# A nanobody at the active-site face of thioredoxin

The surface beside thioredoxin's active site poses a mixed chemical problem. It presents an exposed tryptophan, a shallow patch along a helix, and a loop with accessible backbone groups. A binder has to cover the nonpolar parts while supplying hydrogen-bond partners for the polar atoms it takes away from water. All structures and binding outcomes here are computed, and none is measured.

Target sequence: MLLKTQSMPIEIVKIHSAEEFKQLKSDYSEKILIIDFWAVWCSPCMMFAPVFEKLQKELYKEFIFVKVNVDEVGAIAQEYRITGIPTTLFIKNDKVIHKVVGAVNEDHLRRVLEKLRSFT

Starting nanobody sequence: QVQLQESGGGSVQAGGSLKLSCAASGRTSGLVIMGWFRQAPGQDREFVATITIGGFTVYADSVKGRFTISRDNAKNTGYLQMNSLKPEDTAVYYCAATGPRFDFTGDDFDYWGQGTQVTVSS

The predicted pose of the binder on its target:
Amino acid sequence: MLLKTQSMPIEIVKIHSAEEFKQLKSDYSEKILIIDFWAVWCSPCMMFAPVFEKLQKELYKEFIFVKVNVDEVGAIAQEYRITGIPTTLFIKNDKVIHKVVGAVNEDHLRRVLEKLRSFT
Amino acid sequence: QVQLQESGGGSVQAGGSLKLSCAASGRTSGLVIMGWFRQAPGQDREFVATITIGGFTVYADSVKGRFTISRDNAKNTGYLQMNSLKPEDTAVYYCAATGPRFDFTGDDFDYWGQGTQVTVSS
Repeated sequence: MLLKTQSMPIEIVKIHSAEEFKQLKSDYSEKILIIDFWAVWCSPCMMFAPVFEKLQKELYKEFIFVKVNVDEVGAIAQEYRITGIPTTLFIKNDKVIHKVVGAVNEDHLRRVLEKLRSFT
Repeated sequence: QVQLQESGGGSVQAGGSLKLSCAASGRTSGLVIMGWFRQAPGQDREFVATITIGGFTVYADSVKGRFTISRDNAKNTGYLQMNSLKPEDTAVYYCAATGPRFDFTGDDFDYWGQGTQVTVSS
């Protein structure tokens, strides 16, 4: 009998409820979740989105890339005390292990991820 | 091009409640964040609360749990319900509104009301 294993998401995981987020954290508790907090009216978020998407396409086998719209699921943003967007949280084992505030460029985000690989 | 008019200020005893309103008029279509700030005599203006057009709220720690910000987008009106008022809440309260921004709590909003006095006596 083959044991069923949880495969890594191939696409960015878009969260639409607190329940979906809890389930995602439970399903991938030992993986690093990279969470982009954003809103449709946020111009710096729109500038950051291509960077996030590019790295997801390259690194989805290693990290789980997640998007949370603060206007849709504000309870999640309030839980993590988000006071500005874009903000990128890095979570492992239901703990925030790093936080990046603002729209950062690709090189910056890669350096953060390289540092975080020592947590895996 | 945007005017903000506060109302609902006044005097109340400690423990009391007040509800402030802020009506926005003029070219309001770009106003995605509305907020309340306050200034006591001899002090800097301080952040109280903000709300995004989508309803996400941020509060200063000093008012969290006592104040509730809300908005009616159809009326272009924001509200601040203030409960369990303390003498330390005495200040001129300013409504503010602005377009998109990174920081929800900074005091450099594009548009400001004239202010409404809130006085809380012990």

Numbering runs sequentially along each chain and follows no antibody scheme. All substitutions are in the binder.

In the starting model, binder V32, I33, T52, P100 and F104 surround target W41. In CDR2, F56 lies on target V70, G74, A77 and Q78, while T52 and T57 hydrogen-bond to target D71 and Q78, respectively. In CDR3, F102 and F104 pair their backbones with target I85 and T83.

## The CDR2 and CDR3 contacts

The binder with G55S/F56W is predicted to be a far weaker hit than the starting design. It has no reliable pose, so its contacts cannot be read. Tryptophan may be too large for the helical patch that F56 covers, or serine may strain CDR2 where G55 grazes target D71.

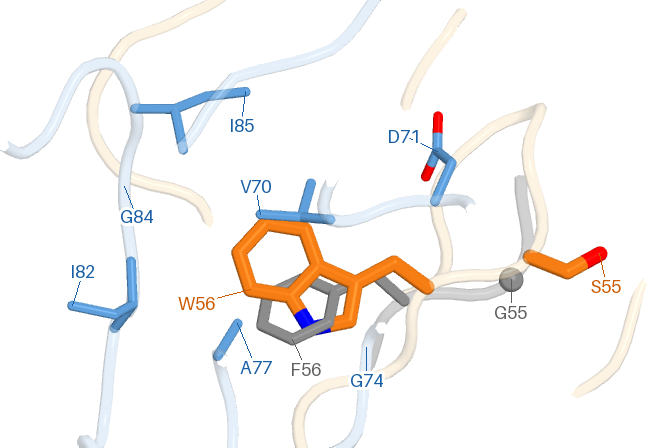
G55S/F56W near target V70, D71, G74 and A77, with old side chains in gray, new ones in orange and target residues in blue. In every panel, a dashed line is a polar contact in that particular model; the text counts only contacts that most of the models share.

Against the target, G54S/F102Y is predicted to perform far worse than the starting design, again without a settled pose. Tyrosine only adds a hydroxyl and can in principle keep the backbone bond to target I85. G54 hardly meets target D71, but glycine permits backbone angles that CDR2 may need.

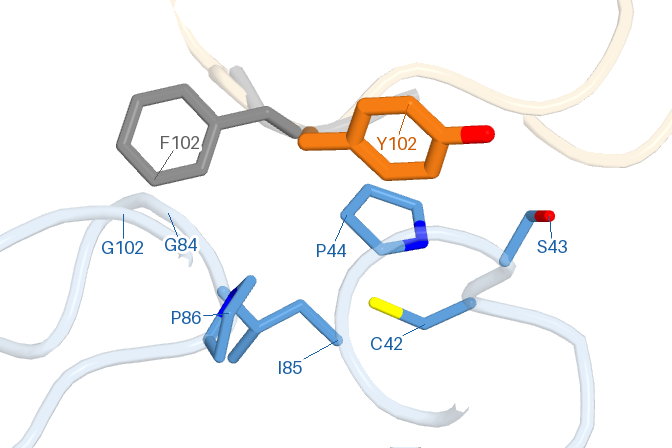
F102Y near target P44, G84, I85 and P86.

For F56N/F104V, computed affinity decreases sharply, and the binder cannot be placed with confidence. Two rings are lost together: F56 from the helical patch, and F104 from target W41, T83, G84 and I85. Polar asparagine and short valine probably cover too little of these surfaces.

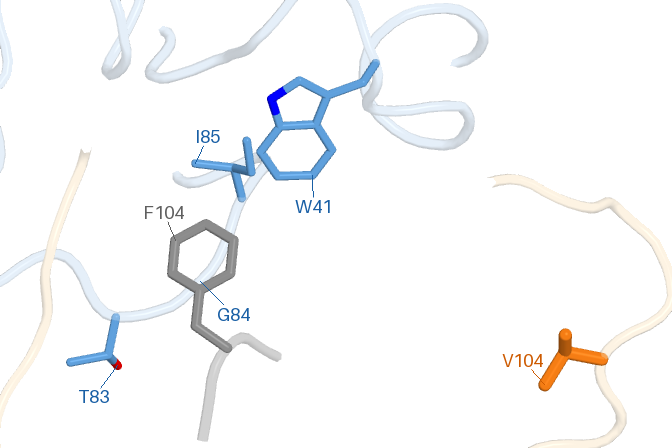
F104V, laid onto the earlier design's pose, near target W41, T83, G84 and I85.

The modelled affinity of G54S/F56L is seemingly far lower than that of the starting design. No dependable complex emerges. Leucine stays nonpolar but lacks the flat face that F56 lays on the helix, although the recurring G54S could equally be responsible.

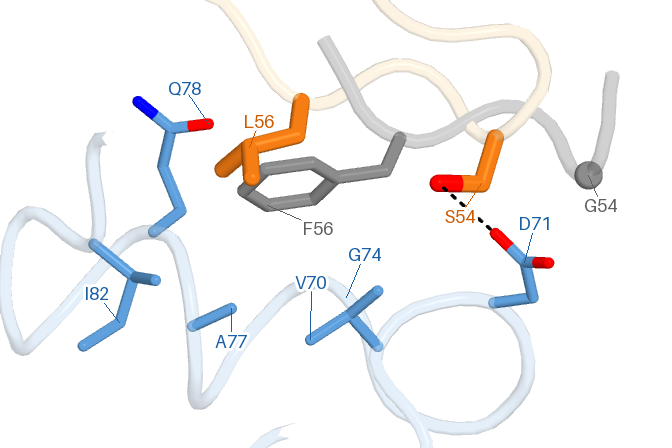
G54S/F56L near target V70, D71, A77 and Q78.

V58L/F104Q gives a much weaker predicted hit, with an uncertain pose. Both original side chains rest on target T83. Leucine may crowd that spot, while glutamine brings a polar amide to the surface that the F104 ring covers.

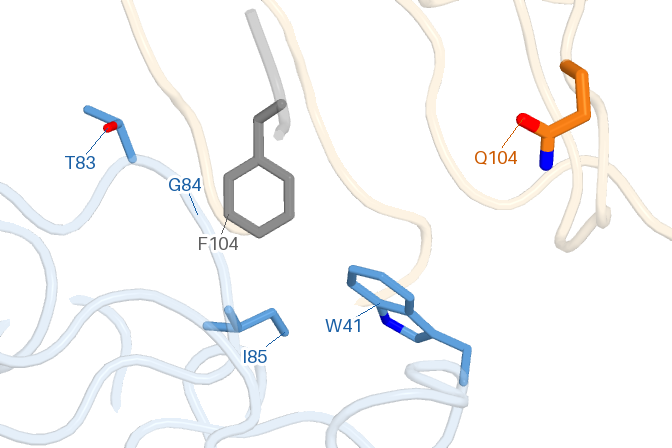
F104Q, laid onto the earlier design's pose, near target W41, T83, G84 and I85.

G54R/F102N is expected to fare far worse than the starting design, and its placement is unresolved. Arginine could in principle pair with target D71, but it removes the flexibility of G54. Asparagine may also be a poor neighbor for nonpolar target I85.

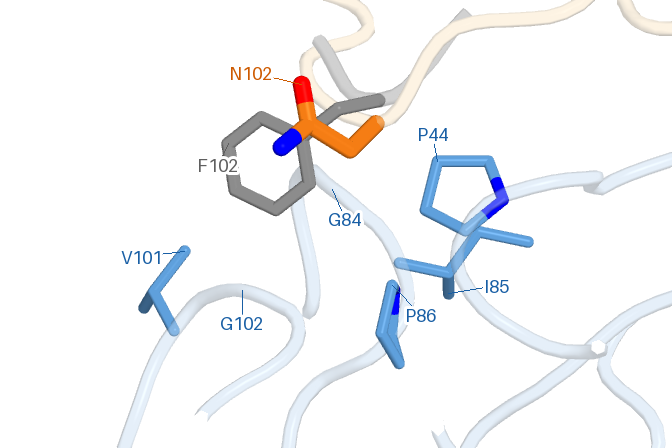
F102N near target P44, G84, I85 and P86.

With G54Y/F104K, predicted affinity falls steeply and no convincing pose remains. Tyrosine adds bulk in place of the CDR2 glycine. Lysine puts a charge where F104 meets target W41 and I85, which is probably costly to bury.

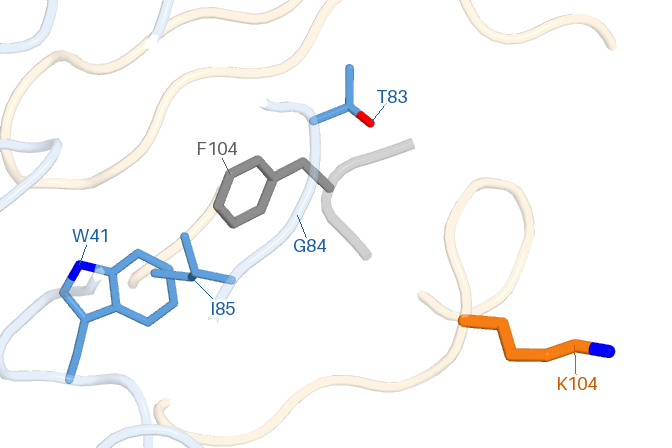
F104K, laid onto the earlier design's pose, near target W41, T83, G84 and I85.

I33V/F56N also appears far lower in computed affinity, without a trustworthy pose. Valine trims a side chain that leans on target W41, and asparagine again replaces the ring on the helical patch. The repeat casts suspicion on F56N without isolating it.

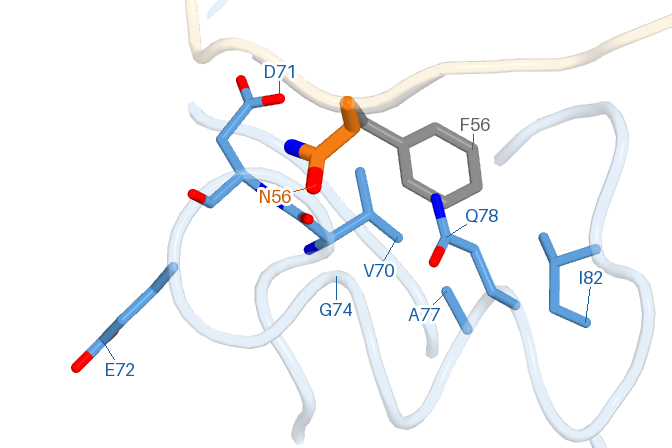
F56N, laid onto the earlier design's pose, near target V70, G74, A77 and Q78.

## CDR3 along the target's T83–I85 loop

The binder with F56M/F102I is a weaker predicted hit than the starting design. M56 keeps target V70 and A77 but no longer covers G74 or Q78. I102 retains the backbone bond to target I85 and adds contact with P44. That gain seemingly cannot offset the thinner coverage of the helix, and the starting design is retained.

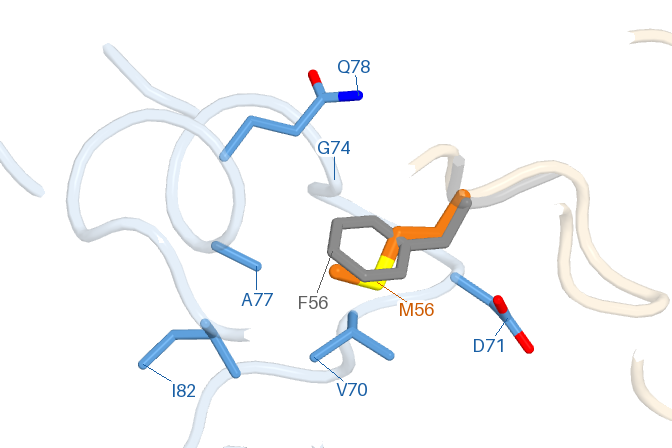
F56M near target V70, G74, A77 and Q78.

Against the target, F102Y/F104L is predicted to perform better than the starting design, and it becomes the best design so far. Both backbone bonds persist. Y102 now rests against target I85, while L104 keeps T83 but gives up W41, G84 and I85. Binder I53 gains contact with target W41, perhaps compensating. A ring is thus dispensable at position 104 in this setting. The earlier loss with G54S/F102Y may reflect the serine, or tyrosine may need L104 beside it.

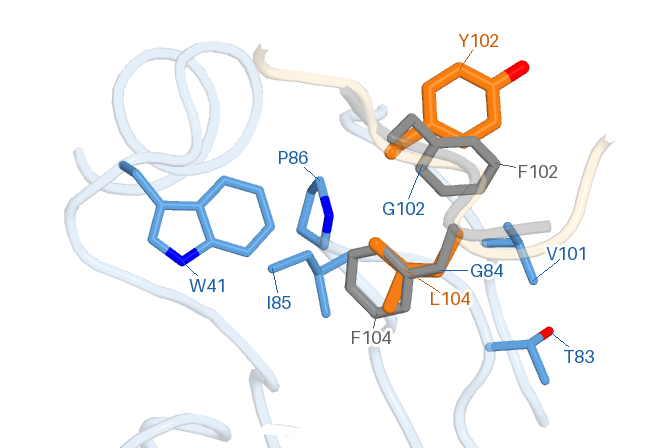
F102Y/F104L near target W41, T83, G84 and I85.

On this background, Y102T/T105I greatly increases computed affinity and is carried forward as the best design so far. T102 keeps the backbone pairing, touches target G84 and I85, and adds a hydrogen bond to the I85 backbone. A short side chain holds its hydroxyl near the main chain, which plausibly suits this exposed loop. I105 offers a more nonpolar contact to target T83 than threonine does, and L104 gains target G84. Either substitution, or both, may account for the rise.

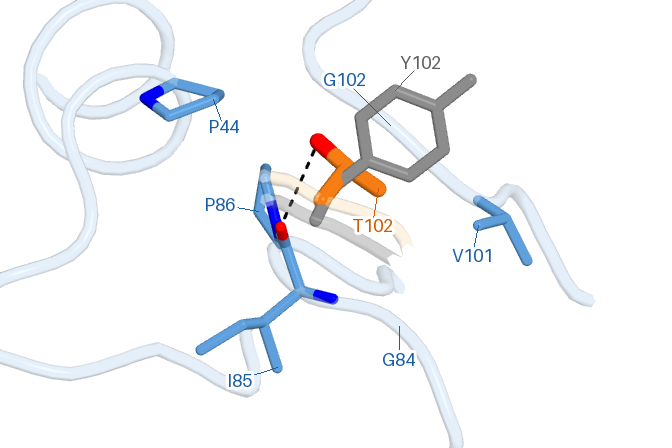
Y102T near target G84, I85 and P86.

The predicted affinity of V32A/T102Y is seemingly far below that of the best design so far. A32 still touches target W41. Y102 spreads onto target P86, V101 and G102 but loses the extra hydrogen bond to I85. Wider contact may be worth less than that bond, though the smaller A32 could contribute.

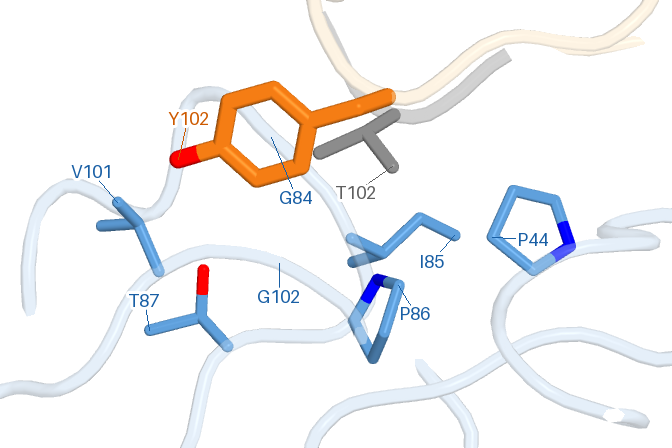
T102Y near target I85, P86, V101 and G102.

## The rim of the interface

G55R/D103Y is a far weaker predicted hit than the best design so far. R55, like the glycine, only brushes target D71. D103 skims target T83 and G84, whereas Y103 lies against target V101. Meanwhile, the binder loses a hydrogen bond from the F56 backbone to target D71, and T102 and L104 both leave target G84. The larger residues may therefore unsettle the central contacts.

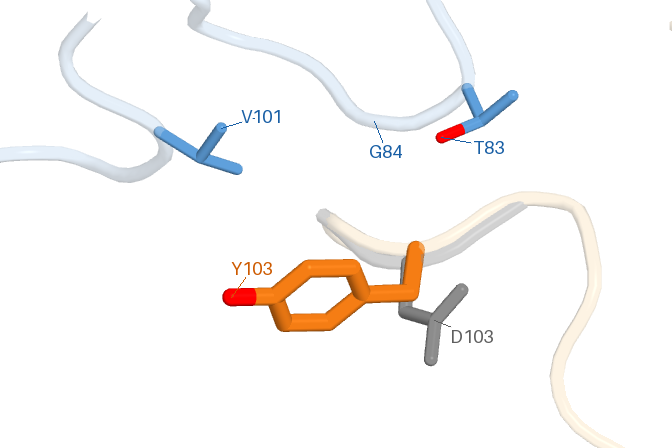
D103Y near target T83, G84 and V101.

S29F/T102Y is modelled to perform far worse than the best design so far. Position 29, in CDR1, makes no lasting target contact with either side chain. Y102 again trades the extra hydrogen bond for broader contact, and binder P100 moves against target W41. A second large loss with T102Y suggests that threonine itself matters, although a structural effect of S29F is possible.

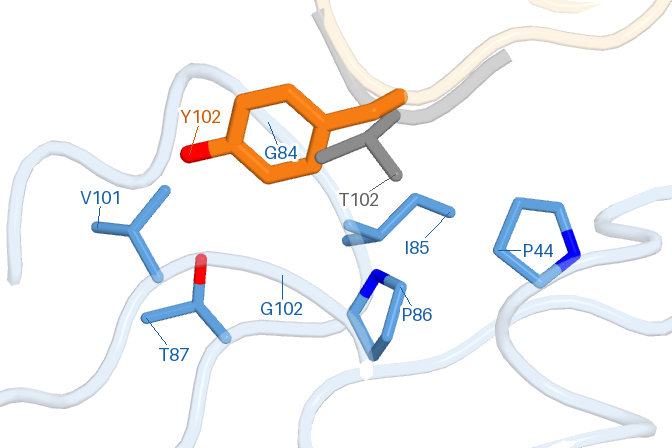
T102Y near target G84, I85, P86 and V101.

For R101P/T102D, predicted affinity drops heavily relative to the best design so far, and the pose becomes unreliable. Binder R101 only skirts target W41, P44 and I85, but proline may distort the adjoining backbone pairing. Aspartate replaces the threonine hydroxyl with a charged group that normally cannot donate a hydrogen bond.

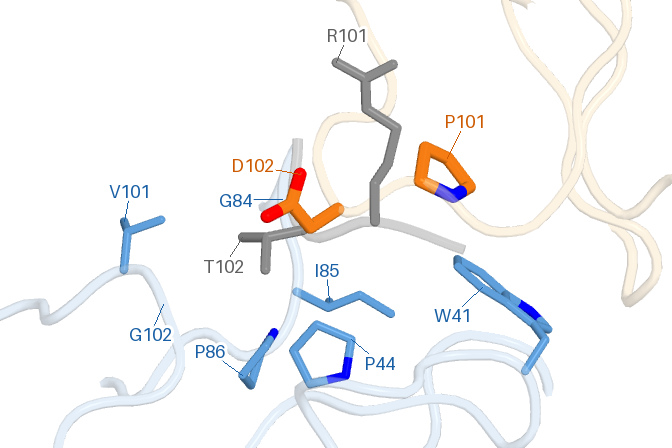
R101P/T102D near target W41, P44, G84 and I85.

P100N/R101G appears to have far lower computed affinity than the best design so far. N100 loses the proline's light contact with target W41 and S43, and G101 only grazes W41. Binder T102 gains target P44, but it and L104 lose target G84, and the F56 backbone bond to target D71 disappears. Removing proline and adding glycine may loosen CDR3.

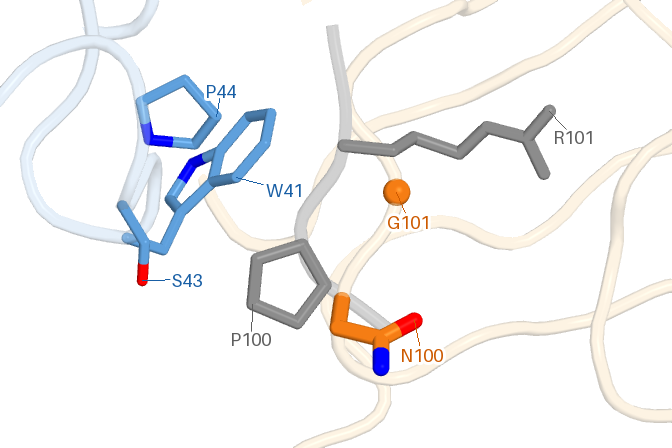
P100N/R101G near target W41, S43 and P44.

## The interface as a whole

The best design overall carries F102T/F104L/T105I. It has a confidently modelled interface and is predicted to bind far better than the starting design.

Final sequence: QVQLQESGGGSVQAGGSLKLSCAASGRTSGLVIMGWFRQAPGQDREFVATITIGGFTVYADSVKGRFTISRDNAKNTGYLQMNSLKPEDTAVYYCAATGPRTDLIGDDFDYWGQGTQVTVSS

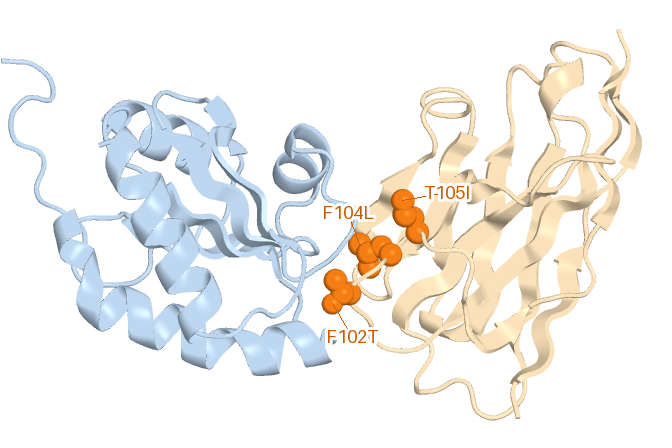
The final complex, with the target in pale blue, the binder in pale orange and side chains that differ from the start as orange spheres.

The predictions favor a binder that surrounds target W41 with V32, I33, T52 and I53, and covers the helical patch with phenylalanine at position 56. Threonines at 52 and 57 supply hydrogen bonds to target D71 and Q78. Along the target's T83–I85 loop, they favor intact backbone pairing, a small hydroxyl-bearing residue at binder position 102, and aliphatic leucine and isoleucine at 104 and 105.

They disfavor designs that replace binder G54, G55 or F56, put a polar or short side chain at 104, exchange T102 for a ring or a charge, or alter positions 100, 101 or 103. Because every design pairs two substitutions, each of these preferences remains an inference.